# Mutating an antibody against a bacteriophage protein

A tyrosine on a loop of the target is held in two ways by the starting antibody: one light-chain residue rests against it, while the next forms a hydrogen bond with its backbone. The target is a bacteriophage protein from Pseudomonadota, and the binder is an antibody Fv.

Target sequence: MANRLYPKYKEALLGAGVNLATGTIKAQLVDTDAYTYADADQFLSAIPAGARIGAAVTLANKTVAGGTFDADDIAFTSVPAGSGSASAAEAIVIYRDTGTPGTSELIAIIDTATGLPITPNGGNVSVTWAAGGIFSL

Starting design: VH: EVQLVQSGAEVKKPGESLKISCKGSGYTFTDLFIGWVRQMPGKGLEWMGIIYPADSHIRYSPSFQGQVTISADKSITTAYLQWSSLKASDTAMYYCARHLGRYSTAFGYWGQGTLVTVSS VL: DIVMTQTPLSSPVTLGQPASISCRSSQSLNMLRGTPKLSWLQQRPGQPPRLLIYKVSNRASGVPDRFSGSGAGTDFTLKISRVEAEDVGVYYCMQSTQLPYTFGGGTKVEIK

This is the structural model for those sequences.
């Protein structure tokens, strides 16, 4: 799986400051032509609002086992077609939601999930995680 | 048709403030990122940062974070680069540049440059 | 930061002959899915930079087909199939796959 943990999140894990199994964890479709990744990215606020495609989806039935994080498959509903904001979703960003982008911690960026890349058309987008889980440490 | 027109050359002394401008035309200004690039005399290109004018989302190069301020005024389709206190080492050509399109981060359009000279 | 290393630093070329410019990144530009966001710029003497190639191999509007780009991973090449007098200038590669955006050191193309 060619998915990537954010370096700042790895620092938080090594410092024993976070727990992936608790809290509100969300997935967000992202246009990576409008959002450019940086190693220093730490919070959801690093992703411009215009690069976030449609509503984020809360992950359900999260598990942490054998160093692997997993959750139920998800669906993004009524994902807007590109119209001067975003026309293709190239990645999914996983983050811990605090309700405020400036404090919501980025966890992972995923561009190899089944269903990516997607050209949204106003309909639903289903995402199936790999059988081995969303990511492993 | 797409044009980025920069403010004119500046001659300044160390410690003075400066704000240079880049006026965009021929496109919807709020749709696309604008960046600033420094070229020191006889040297290559250095990326300083980018701004998304619709919401003023800014990403700075670590080398320039805290050294300059990037801003935009979407009502007059203008981006700015600003120093609170110039140093002699700020002597350079400064370009604004726009992403090629919504989905391409290459710098497709360039201003003519603003030469800034800082000397005692 | 991704360091972009260009070779050669200077490329004197006889008119009508090919030129080839290499750009190497310190890490793979395939960090995210899709075509690497590697572009090539031309700066003629006394002028601002001009986009030639974006996303490795796509020519920008108005760029002659004697310019071509190729590469993947860490190794990228700009070729000029037949150098013309107007091609004199400094050529830069740039990566915008991740921040900070970084440029190569430049390659001066000149007529000998």
């Amino acid at each position: 799986m060619a998915n990537r943990l954010y370096p700042k999140y790895k620092e938080a894990l090594l410092g024993a400051g976070v727990n992936l199994a608790t809290g509100t964890i969300k997935a967000q479709l992202v246009d990576t032509d409008a959002y450019t990744y940086a190693d220093a990215d730490q919070f959801l606020s690093a992703i411009p609002a215009g690069a976030r495609i449609g509503a984020a989806v809360t992950l359900a039935n999260k598990t942490v086992a054998g160093g692997t994080f997993d959750a139920d498959d998800i669906a993004f509903t009524s994902v807007p077609a590109g119209s001067g904001s975003a026309s293709a979703a190239e990645a999914i960003v996983i983050y811990r939601d605090t309700g405020t982008p400036g404090t919501s911690e980025l966890i992972a960026i995923i561009d190899t999930a089944t269903g990516l890349p997607i050209t949204p058309n106003g309909g639903n987008v289903s995402v199936t995680w790999a059988a081995g889980g969303i990511f492993s440490l | 048709e797409v044009q980025l027109v920069q403010s004119g050359a500046e001659v300044k002394k160390p410690g003075e403030s400066l704000k240079i401008s880049c006026k965009g035309s021929g496109y919807t200004f709020t749709d696309l990122f604008i960046g600033w690039v420094r070229q020191m005399p006889g040297k290559g290109l250095e990326w300083m940062g980018i701004i998304y004018p619709a919401d003023s989302h800014i990403r700075y190069s670590p080398s320039f974070q805290g050294q300059v301020t990037i801003s935009a005024d979407k009502s007059i389709t203008t981006a700015y680069l600003q120093w609170s206190s110039l140093k002699a080492s700020d002597t350079a050509m400064y370009y604004c540049a726009r992403h090629l399109g919504r989905y391409s981060t290459a710098f497709g359009y360039w201003g003519q440059g603003t030469l800034v000279t800082v000397s005692s | 930061d991704i360091v972009m290393t260009q070779t050669p630093l200077s490329s004197p070329v006889t008119l009508g002959q090919p030129a080839s410019i290499s750009c190497r990144s310190s890490q793979s530009l395939n960090m995210l899915r899709g075509t690497p966001k590697l572009s090539w710029l031309q700066q003629r003497p006394g002028q601002p930079p001009r986009l030639l190639i974006y996303k490795v191999s796509n020519r920008a509007s108005g760029v002659p087909d004697r310019f071509s780009g190729s590469g993947a991973g860490t190794d990228f090449t700009l070729k000029i199939s037949r150098v013309e007098a107007e091609d004199v200038g400094v050529y830069y590669c740039m990566q915008s796959t991740q921040l900070p955006y970084t440029f190569g050191g430049g390659t001066k193309v000149e007529i000998k």

Every structure and effect described here comes from computation rather than measurement. Binder residues carry H: or L: for the heavy or light chain, and target residues have no prefix. Numbering runs sequentially along each chain instead of following an antibody scheme.

The tyrosine is Tyr37, held by L:Gln98 and L:Leu99 in CDR-L3. Nearby, CDR-H2 reaches Thr36, Asp41 and Ala46, CDR-H3 lies against Asp33 and Ser87, and CDR-L1 extends to the strand residue Ile109.

Variant 1. H:D55T replaces a CDR-H2 aspartate that only grazes Ala49. Relative to the starting design, the mutation makes the antibody a far poorer predicted binder. No reliable pose emerges, so there are no new contacts to inspect. The aspartate may matter for its charge or for the shape of its loop.

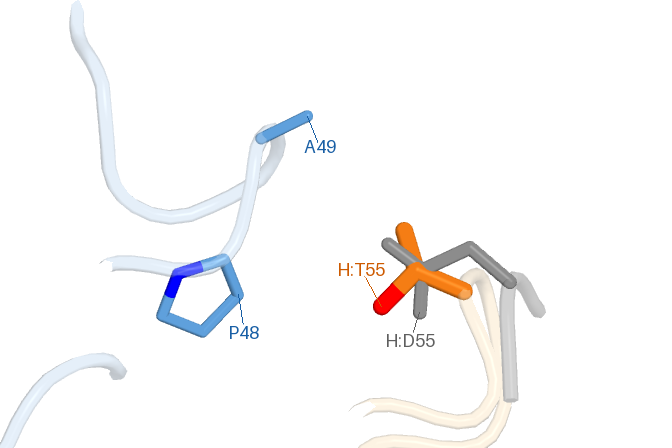
H:D55T near Pro48 and Ala49, with the old side chain in gray, the new one in orange and target residues in blue. These views use one predicted model apiece and draw its polar contacts as dashes; the discussion ignores those that don't recur across predictions.

Variant 2. H:Y103R changes a CDR-H3 tyrosine that lies against Asp33, Ala86 and Ser87. Predicted binding is on par with the starting design, which stays. The arginine forms salt bridges with Asp33 and Glu90, while L:Leu32 shifts from Ile109 to Asp111 and Thr112. The new charge pairs may only repay the lost aromatic packing.

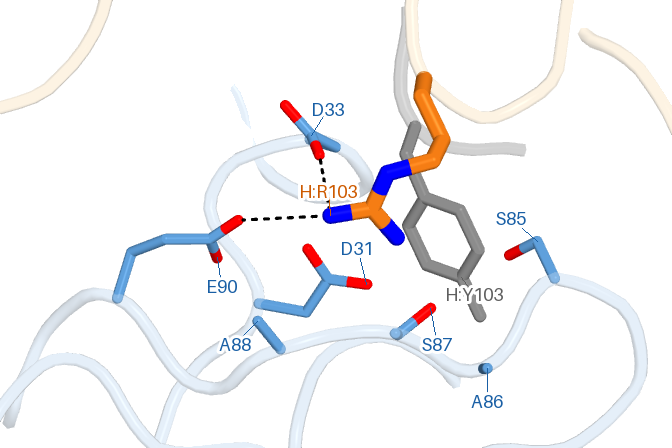
H:Y103R with target residues including Asp33, Ala86, Ser87 and Glu90.

Variant 3. L:M31F replaces a CDR-L1 methionine that just brushes Arg4. With it in place, the binder is predicted to outperform the starting design by a wide margin, and the mutation is carried forward. The phenylalanine sits against Arg4, Tyr37 and Ile109. Next door, L:Leu32 gains contacts with Ala2 and Asp111, and L:Arg33 forms a salt bridge with Asp111. A broad, rigid ring probably fills space that methionine leaves open and helps seat the whole loop.

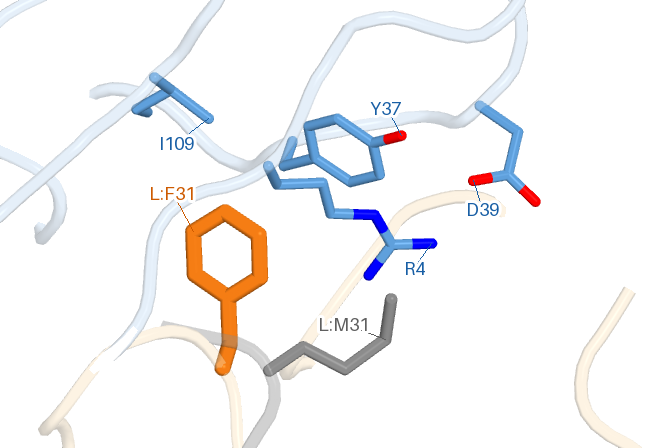
L:M31F with target Arg4, Tyr37, Asp39 and Ile109.

Variant 4. L:F31L puts leucine in place of the ring that now spans Arg4, Tyr37 and Ile109. Compared with the best design so far, this makes a poorer predicted binder, so phenylalanine stays. Leucine keeps Arg4 and Tyr37 but misses Ile109, and L:Leu32 loses Ala2. Since methionine and leucine are both hydrophobic, the ring's advantage seems to lie in its size and shape.

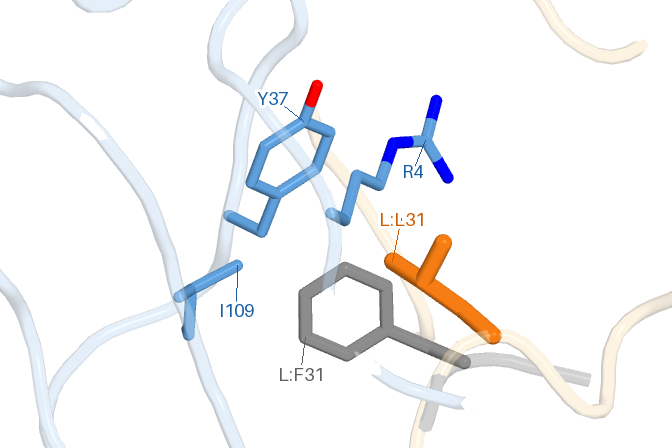
L:F31L with target Arg4, Tyr37 and Ile109.

Variant 5. L:Q27A trims a CDR-L1 glutamine in marginal contact with Arg4. Binding is expected to be about as tight as in the best design so far, and the mutation is not kept. Alanine makes no lasting contact, which suggests that the glutamine contributes little.

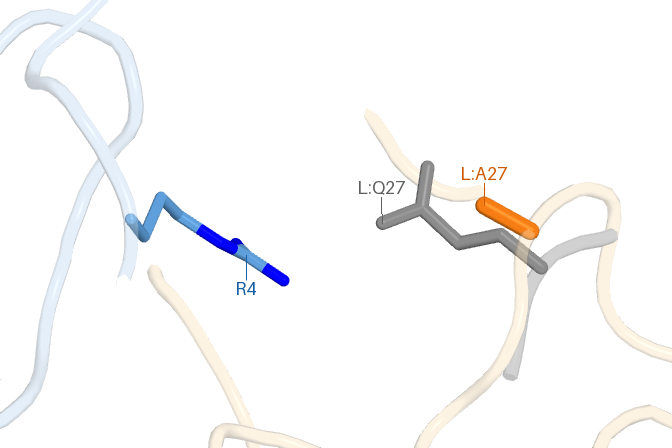
L:Q27A near target Arg4.

Variant 6. H:D55V swaps the aspartate at the edge of Ala49 for a hydrophobic side chain. With valine in place, the modelled binder underperforms the best design so far, and aspartate stays. Valine finds no steady partner on the target. Like threonine, it is uncharged and branches close to the backbone, and either feature could disfavor it here. The faint contact that is lost does not explain the result.

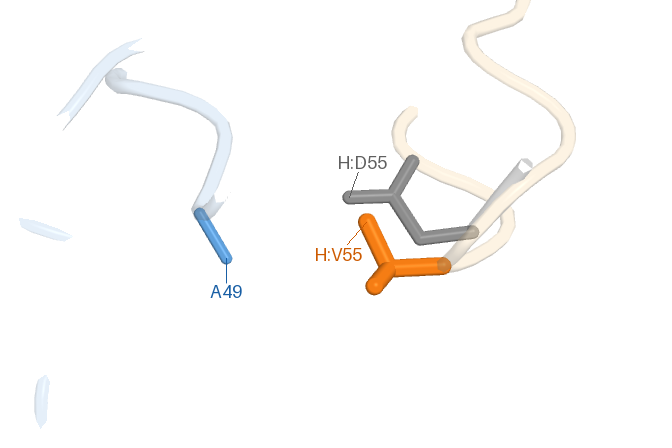
H:D55V near target Ala49.

Variant 7. H:Y103R returns, this time in the design carrying L:Phe31, where the tyrosine touches Ser87 and hydrogen-bonds to it. The predicted result is a binder equivalent to the best design so far, so tyrosine remains. Arginine again pairs with Asp33 and Glu90. Elsewhere, L:Arg33 gains contact with Thr112, and L:Lys37 loses its hydrogen bond to the Thr32 backbone. Surface salt bridges often bring little net gain because the charges must shed water to meet, which may apply both times.

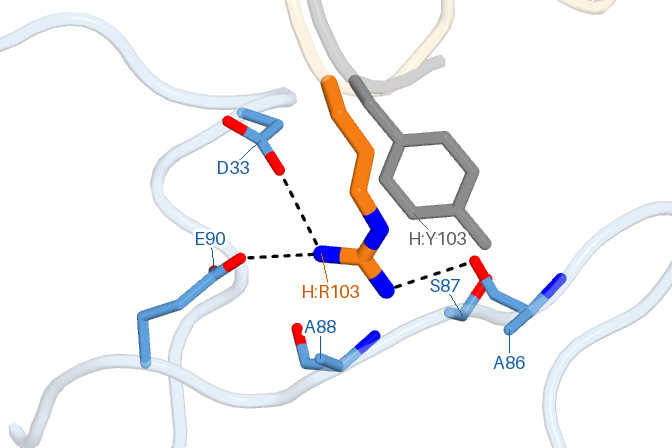
H:Y103R with target Asp33, Ala86, Ser87, Ala88 and Glu90.

Variant 8. H:R59K changes a CDR-H2 arginine that forms a salt bridge with Asp41 and hydrogen bonds to the backbones of Thr36 and Ala46. Computed binding is far looser than in the best design so far, and the mutation is dropped. Lysine keeps the salt bridge but loses both backbone bonds. New hydrogen bonds from H:Asp55, H:Tyr103 and L:Tyr101 do not make up the difference. Charge alone appears insufficient: arginine's flat guanidinium group can tie together partners that lysine's single amine cannot span.

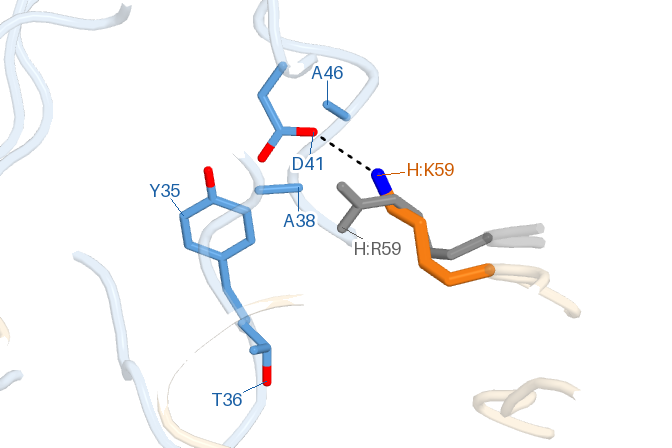
H:R59K with target Tyr35, Thr36, Ala38, Asp41 and Ala46.

Variant 9. L:L32K introduces a charge where a CDR-L1 leucine nestles among Ala2, Asn3, Ile109 and Asp111. With lysine there, the binder is predicted to fall far short of the best design so far, so leucine stays. Lysine only skims Met1, Ala2 and Asp111, although L:Arg33 picks up Pro117. Despite the nearby aspartate, this spot seems to favor compact nonpolar packing.

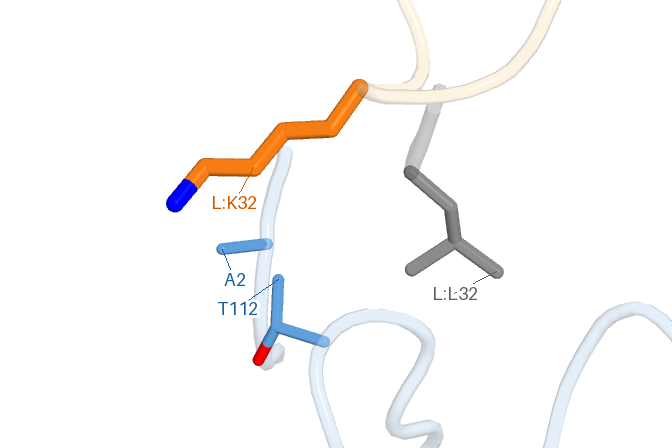
L:L32K near target Ala2 and Thr112, with the old binder laid onto the new pose.

Variant 10. H:D31T replaces a CDR-H1 aspartate that lightly touches Gly84 and Ser85. Relative to the best design so far, the variant is an equivalent predicted binder and is not adopted. Threonine makes no stable contact, so little appears to depend on this side chain.

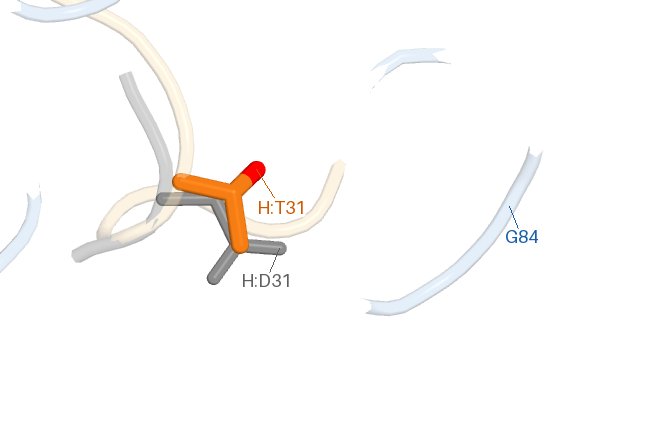
H:D31T near target Gly84.

Variant 11. L:L32Y puts an aromatic ring in place of the leucine that contacts Ala2, Asn3, Ile109 and Asp111. Binding is expected to be looser than in the best design so far, and leucine is retained. The tyrosine lands elsewhere, against Thr32 and hydrogen-bonded to the Tyr37 backbone. Meanwhile, L:Phe31 loses Ile109 and L:Arg33 loses its salt bridge with Asp111. The ring is probably too bulky for leucine's niche, and it makes its new contacts at its neighbors' expense.

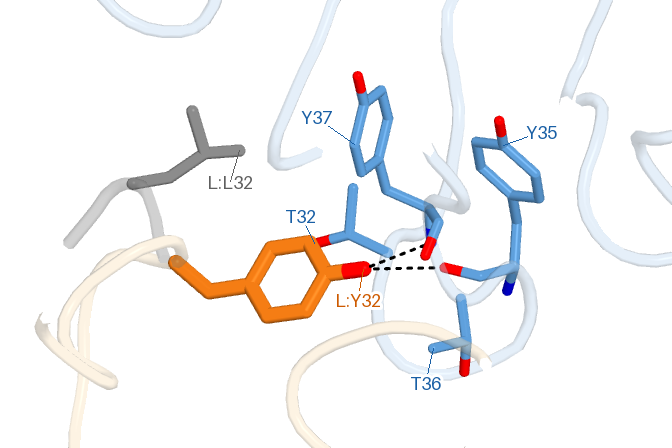
L:L32Y with target Thr32, Tyr35, Thr36 and Tyr37, the old binder laid onto the new pose.

Variant 12. H:R59H substitutes histidine for the arginine linking Thr36, Asp41 and Ala46. With it in place, the binder is computed to trail the best design so far by a long way, and arginine stays. The antibody cannot be placed on the target with confidence. Histidine is shorter and mostly neutral, so it plausibly fails, as lysine does, to reproduce the three-way link.

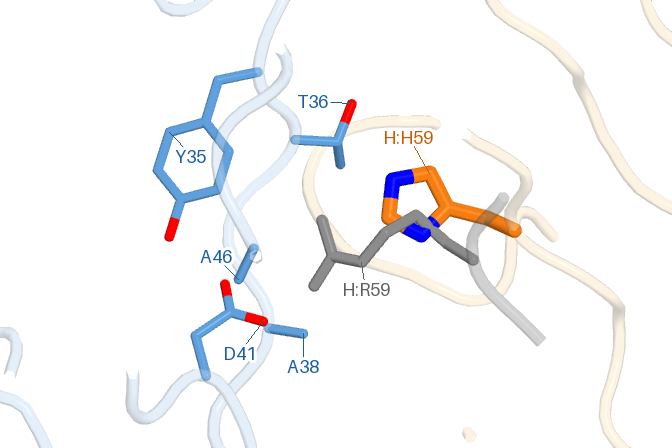
H:R59H with target Tyr35, Thr36, Ala38, Asp41 and Ala46.

Variant 13. H:D31Y places a large ring at the aspartate that brushes Gly84 and Ser85. This makes a predicted binder about as good as the best design so far, which is left unchanged. Even tyrosine finds no consistent contact. Together with the threonine variant, that points to a tolerant position on the rim.

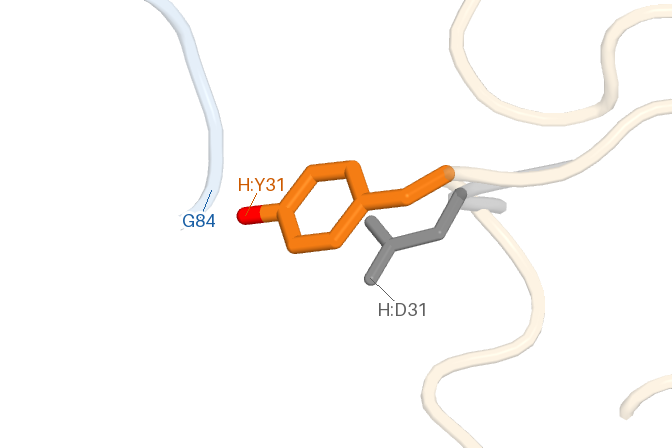
H:D31Y near target Gly84.

Variant 14. L:S96T adds a methyl group to a CDR-L3 serine that scarcely reaches Thr36. Modelled binding is level with the best design so far, and serine remains. Threonine touches Thr36 just as faintly, so the methyl apparently neither fills a gap nor causes a clash.

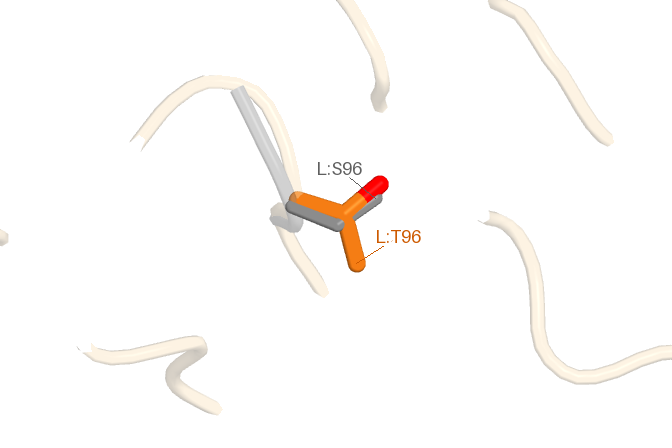
L:S96T, with no target residue close enough to be drawn.

Variant 15. H:F33L replaces a CDR-H1 phenylalanine that rests on Ala34. With leucine in place, the binder is predicted to outperform the best design so far, and the mutation is carried forward. Leucine keeps the Ala34 contact, and the changes occur around it. H:Tyr52 now also meets Ala34, while H:Asp31 settles against Gly84 and makes a backbone hydrogen bond with Ser85. L:Lys37 gives up its salt bridge with Asp33. The smaller side chain may let the heavy-chain loops sit closer to the target.

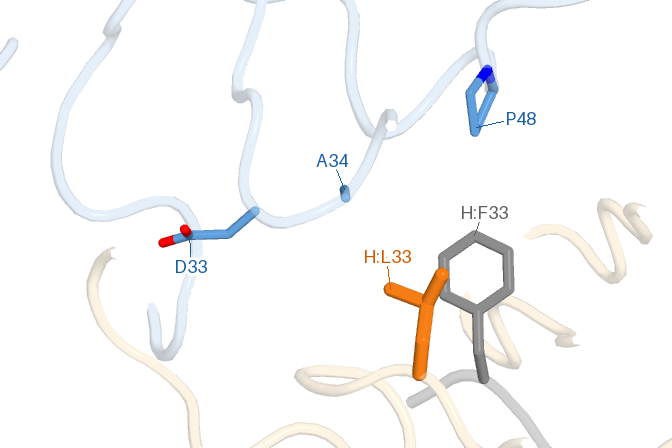
H:F33L with target Asp33, Ala34 and Pro48.

Variant 16. L:R33T shortens a CDR-L1 arginine that now lies against Asp111 and Thr112 and has a backbone hydrogen bond with Asp111. Relative to the best design so far, the result is an equivalent predicted binder, so arginine stays. Threonine keeps the backbone bond, adds another hydrogen bond to Asp111, and contacts Ala2 and Asp111. Elsewhere, H:His57 moves its hydrogen bond from the Ala46 backbone to that of Ser45, L:Leu32 gains Arg4, and L:Lys37 loses its bond to Thr32. These exchanges seem to cancel out.

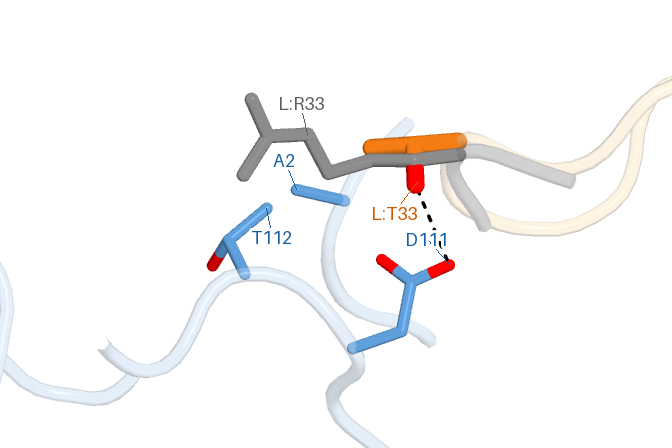
L:R33T with target Ala2, Asp111 and Thr112.

The best design overall is H:F33L + L:M31F. It has a confidently modelled interface and is predicted to bind far better than the starting antibody.

Final design: VH: EVQLVQSGAEVKKPGESLKISCKGSGYTFTDLLIGWVRQMPGKGLEWMGIIYPADSHIRYSPSFQGQVTISADKSITTAYLQWSSLKASDTAMYYCARHLGRYSTAFGYWGQGTLVTVSS VL: DIVMTQTPLSSPVTLGQPASISCRSSQSLNFLRGTPKLSWLQQRPGQPPRLLIYKVSNRASGVPDRFSGSGAGTDFTLKISRVEAEDVGVYYCMQSTQLPYTFGGGTKVEIK

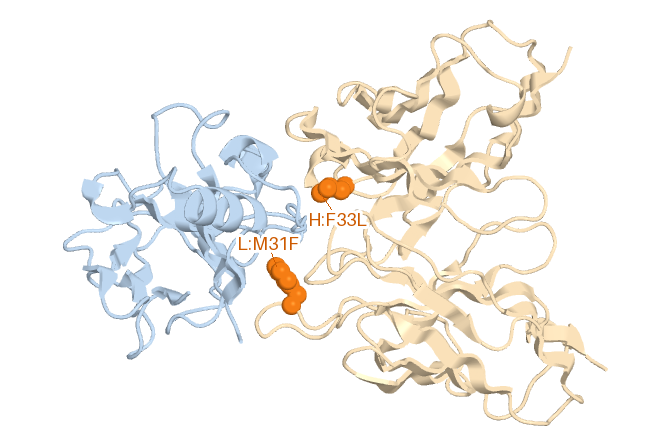
The final complex, with the target in pale blue, the binder in pale orange and the side chains of H:F33L + L:M31F as orange spheres.

For this target, the predictions favor a binder that grips the loop around Thr36 and Tyr37 and fits closely on either side. L:Gln98, L:Leu99 and L:Tyr101 cover that loop, though none is varied here. H:Arg59 ties it to Asp41 and Ala46, and neither lysine nor histidine substitutes. H:Asp55, which hydrogen-bonds to the Ala49 and Gly50 backbones in the final model, is preferred over threonine or valine.

At the packing positions, the favored size depends on the spot: an aromatic ring at L:31 to span Arg4, Tyr37 and Ile109, leucine rather than lysine or tyrosine at L:32, and leucine rather than phenylalanine at H:33. Positions H:31, H:103, L:27, L:33 and L:96 tolerate the mutations tried without benefiting from them. The predictions argue against trading the backbone contacts of H:Arg59 for charge alone, putting charge or bulk at L:32, or counting on extra salt bridges to tighten binding.